Shaping a nanobody against a DUF3866 family protein

The target is a DUF3866 family protein from Promicromonosporaceae, possibly a single domain of it, and the binder is a nanobody of 120 residues. The structures are computer models, and every effect on binding is a prediction drawn from them, not a measurement.

Target sequence: MITWRTATVVSHAKAWTGAQELNVKLHTPLPGRPDDPHATVRALAYTQLVGTPHPGDHVLLNVSALARGLGTGGYALVVGLGQDSVAGP

Starting design: QVQLVETGGGLVQAGGSLRLSCAASGNIFSLDIMGWFRQAPGKQRELVAAIDSGGSTGYADSVKGRFTISRDNTKGSVYLQMNSLKPEDTAVYYCAAIELLPGPTLDLYWGRGTQVTVSS

Here is the predicted structure of the unmutated complex.
């Protein structure tokens, strides 16, 4: 099971020191949820890790906690920013 | 508290290989994600590879097929095997570790970095 996804940032939500909550649209379904292929999910971007992604940016997410329904409040974690989709067909 | 120490950087010819190691100490069993980031002079730091506690991996497109991340959860170590190195891979490579906390919080730990220089 692949726990990494690419997504496009839709909007910013709450922010606090060092962190920005995002709404992101997944490019492929969550593991175990093939019936929701275009899910908008909550993600966290920590500025010391990835800066602050903007609407329209492509991001790499770890979705392990979100897919399992465990852990840190159901957020995907932004781990990579930028041009993953443009690095090659 | 977690401390991270990178080793294995150095100077290598294009096409060569290096293996980076990152040793974690402290509360290592709570680390959910470990990975490697790199920063070339004048550029933003970028993800290279990451691995979660279940062994699932993610890679930057620029390194897929050439770099392999692995993790020893019992030692709290993470490794990066870098093959087919290119001058564009020249950067300071940083180990990172992430502990996910209850709610929308985390602890983020960085190593000091190790220089990788790939000559043409």
């Amino acid at each position: 099971m692949i726990t990494w996804r690419t997504a496009t940032v839709v909007s910013h939500a709450k922010a606090w020191t060092g962190a920005q909550e995002l709404n992101v649209k997944l490019h492929t379904p969550l593991p175990g949820r093939p019936d929701d292929p275009h899910a908008t999910v909550r993600a966290l971007a920590y500025t010391q890790l990835v800066g602050t992604p903007h609407p329209g940016d492509h991001v790499l997410l770890n979705v392990s906690a979100l897919a399992r329904g465990l852990g840190t409040g159901g957020y995907a974690l932004v781990v990579g920013l930028g041009q993953d989709s443009v690095a090659g067909p | 508290q977690v401390q991270l120490v990178e080793t294995g950087g150095g100077l290598v010819q294009a096409g060569g290989s290096l293996r980076l190691s990152c040793a974690a100490s402290g509360n290592i069993f709570s680390l959910d994600i470990m990975g490697w980031f790199r920063q070339a002079p004048g550029k933003q730091r970028e993800l290279v590879a990451a691995i979660d506690s279940g062994g699932s991996t993610g890679y930057a497109d620029s390194v897929k097929g050439r770099f392999t991340i692995s993790r020893d959860n019992t030692k709290g170590s993470v490794y990066l095997q870098m093959n087919s190195l290119k001058p564009e891979d020249t950067a300071v490579y940083y180990c990172a570790a992430i502990e996910l906390l209850p709610g929308p919080t985390l602890d983020l730990y960085w190593g000091r970095g190790t220089q990788v220089t790939v000559s043409s």

Residues are numbered sequentially along each chain, not by an antibody scheme. In the starting design, CDR2 lies against the target's N-terminal stretch: binder A50 rests on target W4, binder S56 and T57 hydrogen-bond to W4, and binder D52 hydrogen-bonds to target T3, N62 and S64. I33 of CDR1 also meets N62. CDR3 covers a second patch, with P104 and L106 around target Y46, I98 on target L77, and L108 on target Q48 and L49. The framework joins in, placing F37 and W110 against target L49, and L47 against target V79 and G80.

Each variant is built on the best design so far, the current lead, and compared with it. Mutations always refer to the binder.

1. Under S56F, binding to the target is predicted to be far worse. The CDR2 serine hydrogen-bonds to target T3 and W4, and with phenylalanine the model finds no reliable placement for the binder. A large ring probably cannot fit where the loop runs so close to the target.

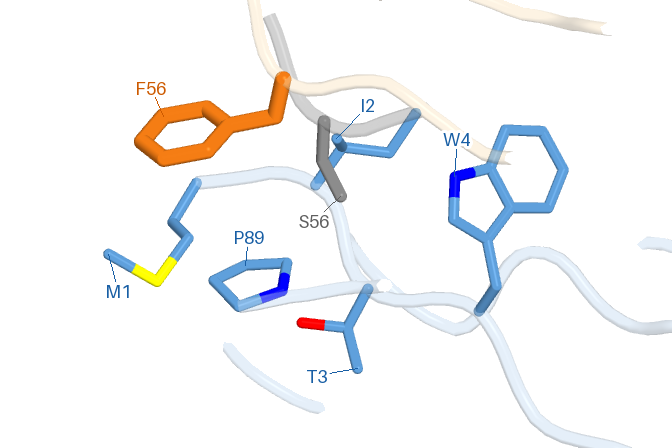
S56F beside target T3 and W4, with the old side chain in gray, the new one in orange and target residues in blue. Here and below, any dashes link polar atoms that lie close in one sampled model; only those that persist from model to model count as bonds in the text.

2. Predicted binding after S56G is better than that of the current lead. Glycine gives up the serine's side-chain contacts but keeps the backbone hydrogen bond to target W4, and binder D52 gains a hydrogen bond to W4. Together with S56F, this suggests that a close backbone approach matters more here than a side chain. G56 is carried forward.

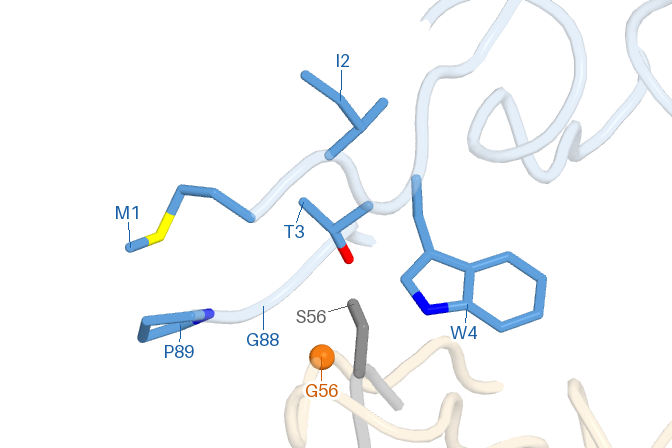
S56G with target T3, W4 and their neighbors.

3. G58Y has a predicted consequence for complex formation: a loss. Glycine in this CDR2 position only grazes the target, whereas tyrosine presses against target W4, L60 and Q83. The binder shifts, however, and its P104 and T105 lose their backbone hydrogen bonds to target Y46. The ring seems to win local contact at the expense of the fit elsewhere.

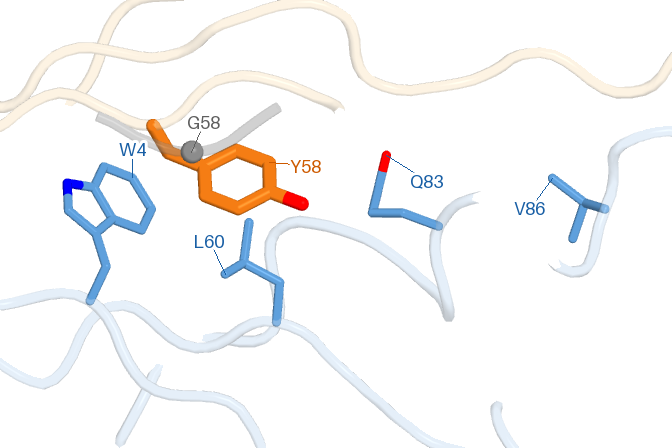
G58Y among target W4, L60, Q83 and V86.

4. With T57A, L106I and L108I together, modeled binding improves. In CDR2, alanine loses the threonine's backbone hydrogen bond to target G88 and only brushes target W4. In CDR3, I106 stays on target Y46 but leaves L77, while I108 adds target Q48 to its contact with L49. These small exchanges do not clearly explain the gain, and no one mutation can claim it. All three enter the lead.

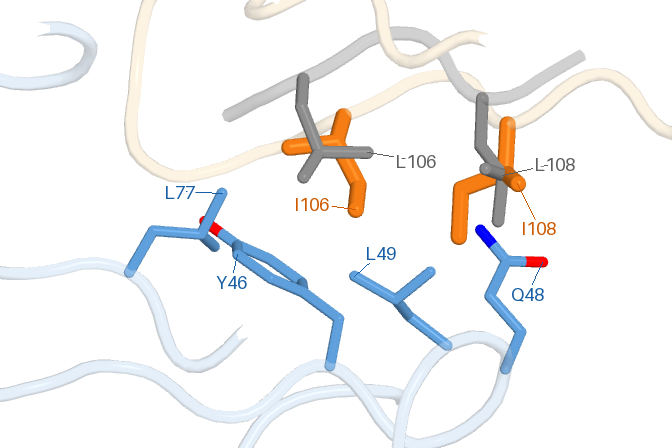
L106I and L108I against target Y46, Q48, L49 and L77.

5. After D52T and A57T, binding is expected to be far worse than that of the current lead. The CDR2 aspartate hydrogen-bonds to target T3 and N62, and the variant has no dependable binding arrangement. Since earlier designs accommodate T57, losing the carboxylate is the likelier cause, though this pair cannot prove it.

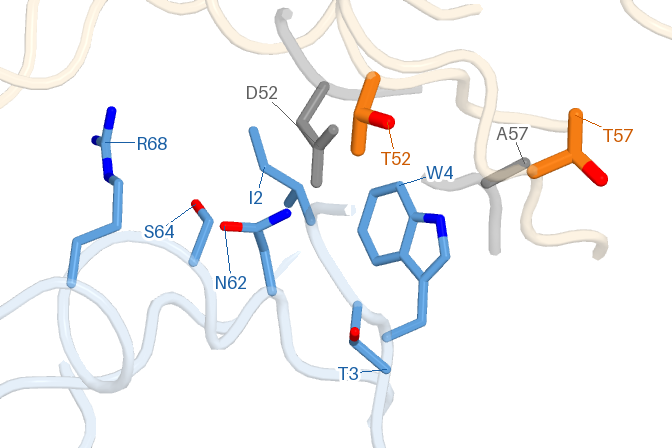
D52T and A57T near target T3, W4, N62 and S64.

6. For A57P, the computed effect on complex formation is a loss. Where alanine hardly meets target W4, proline makes a backbone hydrogen bond to it, and binder D52 gains one to target S64. The contacts therefore do not explain the result; the ring may constrain CDR2 unfavorably at this position.

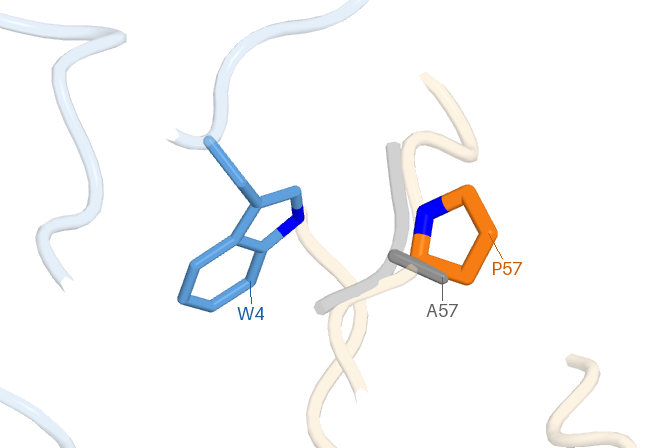
A57P next to target W4.

7. Under G58P and P104G, binding to the target is predicted to be better. Proline turns a glancing contact into packing against target M1, W4 and L60. In CDR3, glycine gives up contact with target W16 but retains the backbone hydrogen bond to Y46. Binder I33 and D52 now lean on target W4 and binder I106 reaches target L77, although D52 loses its bond to N62. A compact ring plausibly suits the hydrophobic surface that tyrosine reached only with a shift, but the credit belongs to the pair. Both are kept.

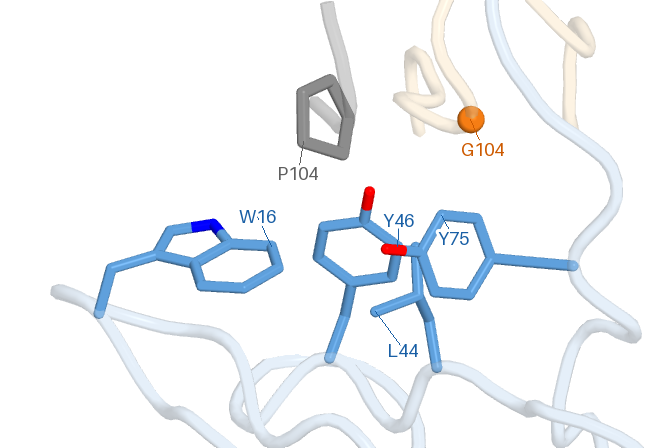
P104G with target W16, L44, Y46 and Y75.

8. Modeled binding after D32Y and G104S is worse than that of the current lead. Position 32 in CDR1 has no lasting target contact with either residue. S104 keeps the backbone bond to target Y46 and adds contact with Y75. Nothing obvious is lost, so the contacts leave the decline unexplained, and either mutation could be responsible.

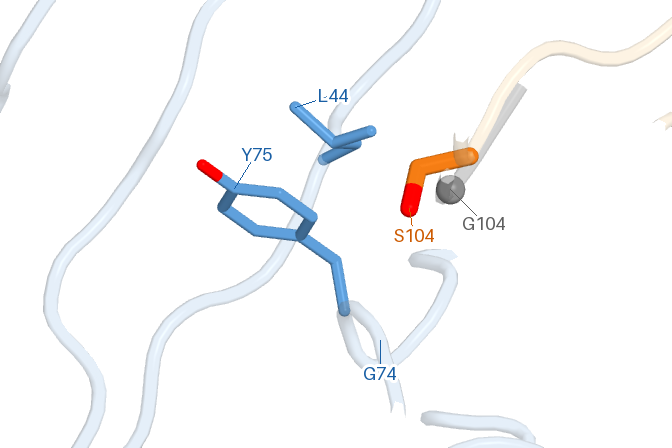
G104S near target L44, G74 and Y75.

9. D52W carries a large predicted loss in complex formation. The aspartate lies against target W4 and hydrogen-bonds to it and to T3; with tryptophan, no trustworthy complex emerges. This mutation stands alone, so position 52 itself is sensitive. The indole presumably crowds the site while removing the carboxylate's hydrogen-bond acceptors.

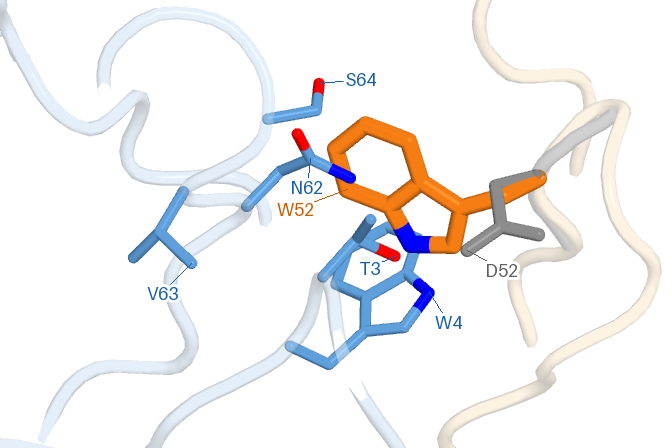
D52W laid onto the earlier design's pose, with target T3, W4, N62 and S64.

10. With D32E, I33L and G103R, expected binding is worse. In CDR1, the longer E32 just reaches target S64 and R68, and L33 meets target W4 and N62 as isoleucine does. In CDR3, R103 grazes target T72 where glycine has no steady partner. The added charged side chains find little to hold, but the contacts identify no culprit.

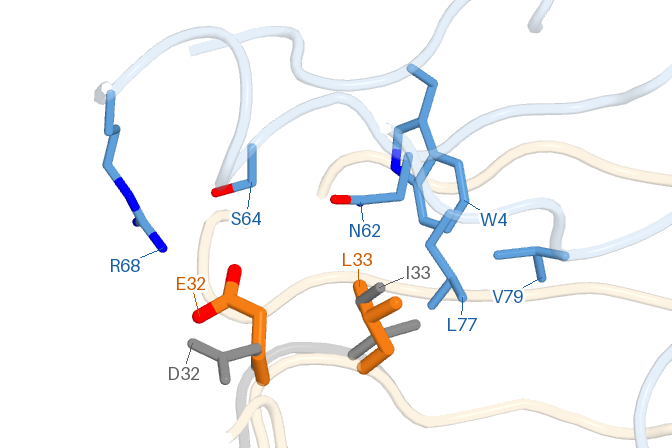
I33L and D32E near target W4, N62, S64 and R68.

11. After I33E, I51F and D52K, predicted binding falls far below that of the current lead. The model cannot settle on a complex. Glutamate puts a charge where isoleucine covers target W4 and N62, phenylalanine enlarges a CDR2 residue that only skims W4, and lysine reverses the charge of the aspartate bonded to target T3 and W4. Any of these could disrupt the patch.

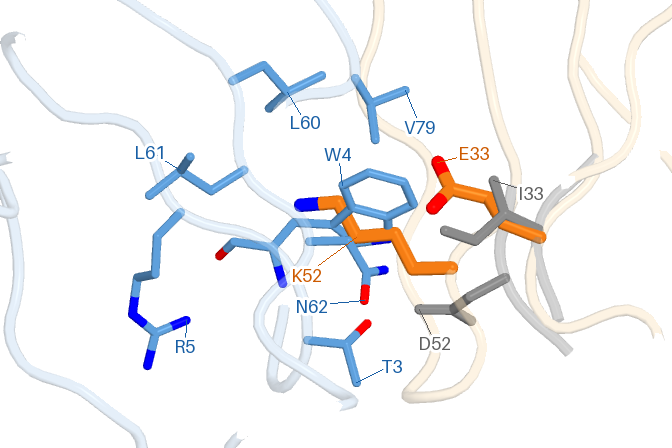
D52K and I33E laid onto the earlier design's pose, with target T3, W4, L60 and N62.

12. L100M and P102N make about no difference to computed complex formation. In CDR3, methionine rests on target L77, which leucine only skirts along with N62, S64 and R68. Neither residue at 102 holds a steady contact. This part of the loop appears tolerant, and the lead is unchanged.

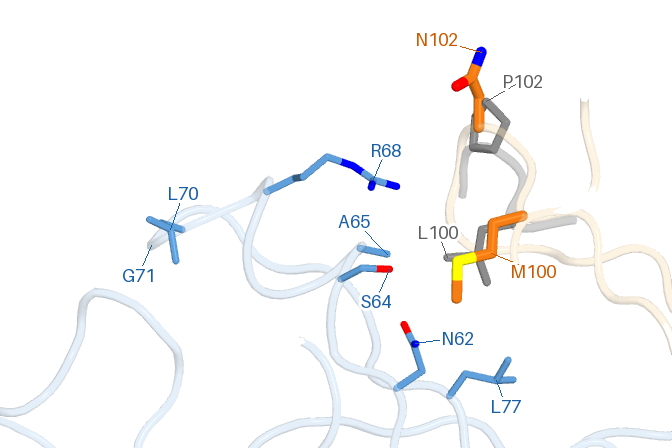
L100M and P102N near target N62, S64, R68 and L77.

13. Under D52A and L101E, binding is predicted to be far worse. No convincing placement remains. L101 in CDR3 has no regular target partner, whereas alanine removes the group that hydrogen-bonds to target T3 and W4. If D52A is responsible, as seems likely, then avoiding bulk at 52 is not enough: the polar group matters too.

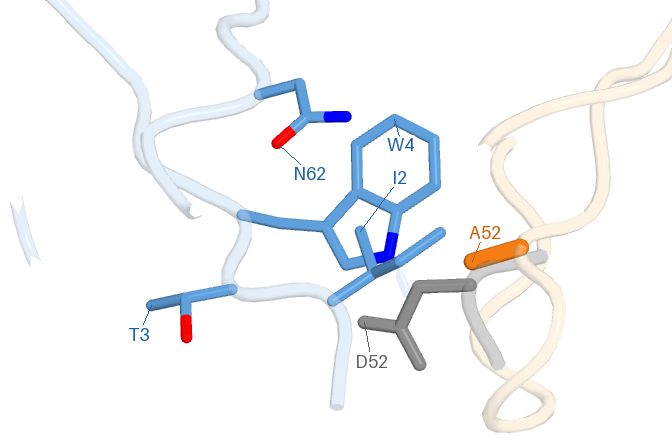
D52A beside target I2, T3, W4 and N62.

14. Expected binding after D52Y and P58R is far worse than that of the current lead. Again the binder's position is unresolved. Tyrosine replaces the hydrogen-bonding aspartate with a bulky ring, and arginine brings length and charge to the hydrophobic surface of target M1, W4 and L60. Both changes disturb the surroundings of W4, and their effects cannot be separated.

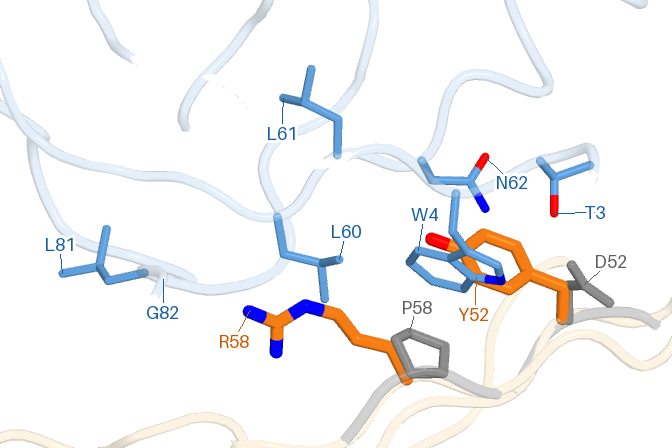
P58R and D52Y laid onto the earlier design's pose, with target T3, W4, L60 and N62.

15. For G104N, the modeled consequence for complex formation is a loss. Like serine, asparagine preserves the backbone bond to target Y46 and adds contact with Y75, while binder P58 loses touch with target M1. Because this mutation is isolated, it shows a preference for glycine over asparagine. A side chain here may restrict the CDR3 turn or nudge the binder out of position.

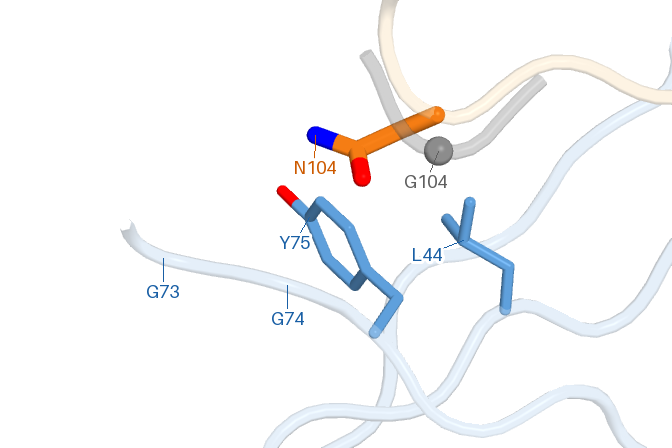
G104N near target L44, G73, G74 and Y75.

16. With I33L, D52E and G104D, predicted binding is far worse. L33 retains the isoleucine's partners. E52 hydrogen-bonds to target T3 and S64 instead of T3 and W4, and D104 adds contact with target Y75. Binder P58 leaves target M1, and binder I106 leaves target L77. Keeping the negative charge at 52 does not protect this variant, perhaps because glutamate is too long, although the other mutations may contribute.

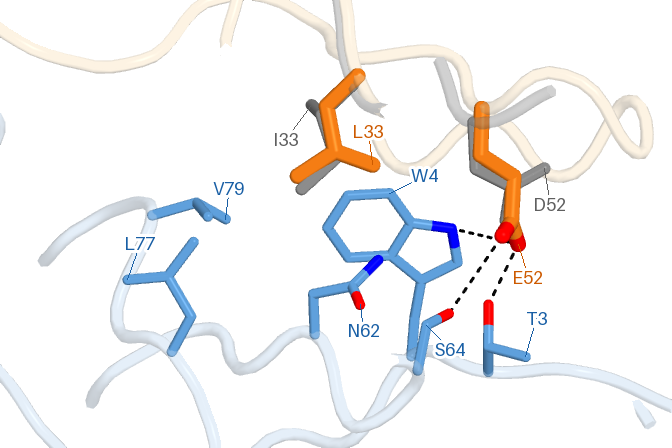
D52E and I33L among target T3, W4, N62 and S64.

17. Modeled binding after I108L is better than that of the current lead. Both side chains lie on the helical target residues Q48 and L49, but with leucine, framework W110 gains a hydrogen bond to the backbone of Q48. Leucine's shape may seat this edge of the binder more closely. The starting residue returns to the lead, a reminder that a favorable group of mutations can include one worth undoing.

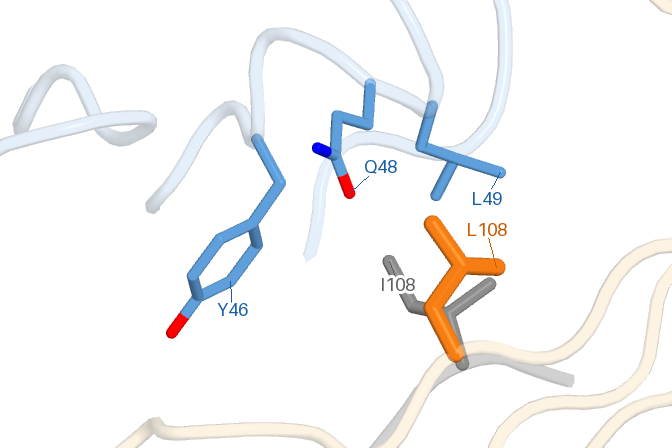
I108L against target Y46, Q48 and L49.

18. I106L brings a large predicted loss in complex formation. Leucine touches target Y46 and L77 just as isoleucine does, but binder G104 loses its backbone hydrogen bond to Y46. That seems a small change for so large an effect. Isoleucine branches closer to the backbone and may hold CDR3 in a better shape, so the lead keeps I106.

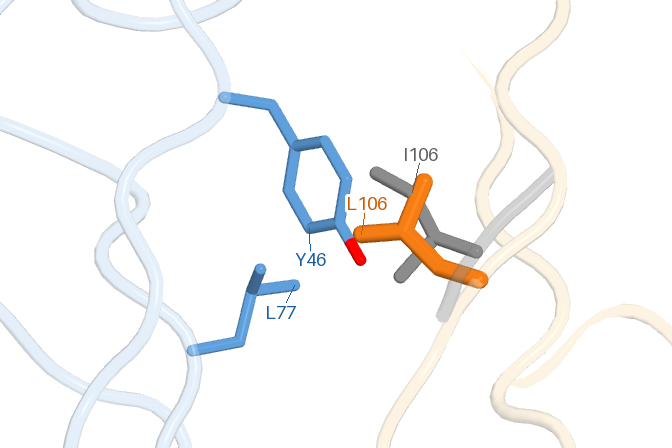
I106L against target Y46 and L77.

19. Under Y59W and G103S, binding to the target is predicted to be better. In CDR2, tryptophan keeps the tyrosine's backbone hydrogen bond to target Q83, adds one to A87, and spreads across A87, G88 and P89. Binder A57 also reaches P89, binder D61 bonds to Q83, and binder D52 regains target N62. S103 has no steady contact, where glycine brushes target Y75. The larger ring covering the target's C-terminal loop is the plausible source of the gain, though it is not tested alone. The bond from binder G104 to target Y46 disappears, so it is evidently dispensable here. Both mutations are kept.

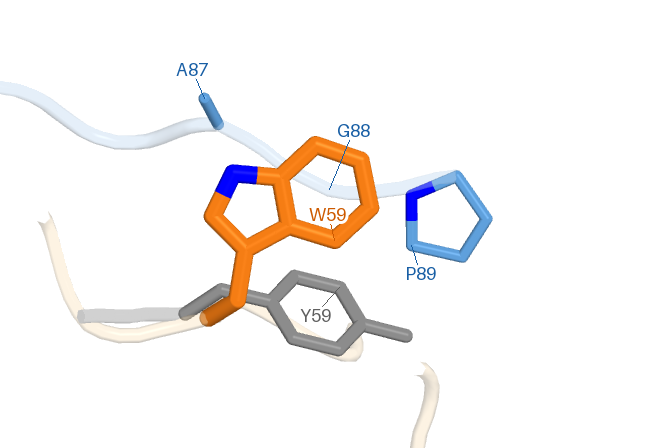
Y59W against target A87, G88 and P89.

This last variant is the best design overall. It carries S56G, T57A, G58P, Y59W, G103S, P104G and L106I, and is predicted to bind far better than the starting design, with a confidently modeled interface.

Final design: QVQLVETGGGLVQAGGSLRLSCAASGNIFSLDIMGWFRQAPGKQRELVAAIDSGGGAPWADSVKGRFTISRDNTKGSVYLQMNSLKPEDTAVYYCAAIELLPSGTIDLYWGRGTQVTVSS

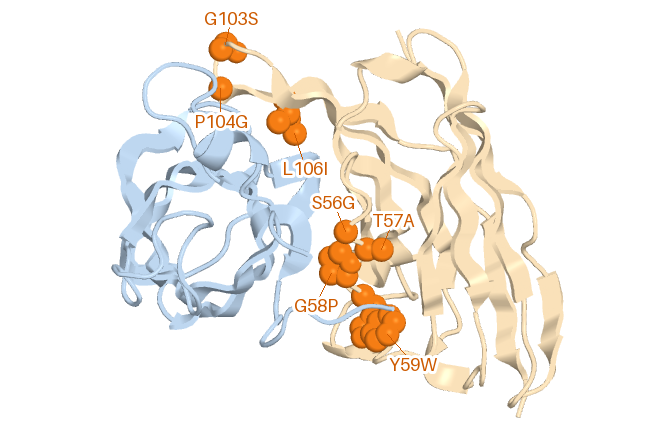
The final complex, with the target in pale blue, the binder in pale orange and side chains that differ from the start as orange spheres.

The predictions favor a close fit around target W4. That means aspartate at binder position 52, hydrogen-bonding to target T3, W4 and N62, with glycine at 56. Alanine at 57 and a compact proline at 58, the latter against target M1, W4 and L60, complete this patch, while tryptophan at 59 covers the target's C-terminal loop; these three arrive in combined changes, so their individual value is less certain. On the CDR3 side, the models prefer glycine at 104, isoleucine at 106 against target Y46 and L77, and leucine at 108 against target Q48 and L49. Binder F37, I98 and W110 complete the hydrophobic cover of L49.

The predictions argue against replacing D52, since every variant that does so fares far worse. They also disfavor aromatic bulk at 56 or 58, proline at 57, and polar side chains at 104. Added contact alone is a poor guide on this target, and even leucine and isoleucine are not interchangeable.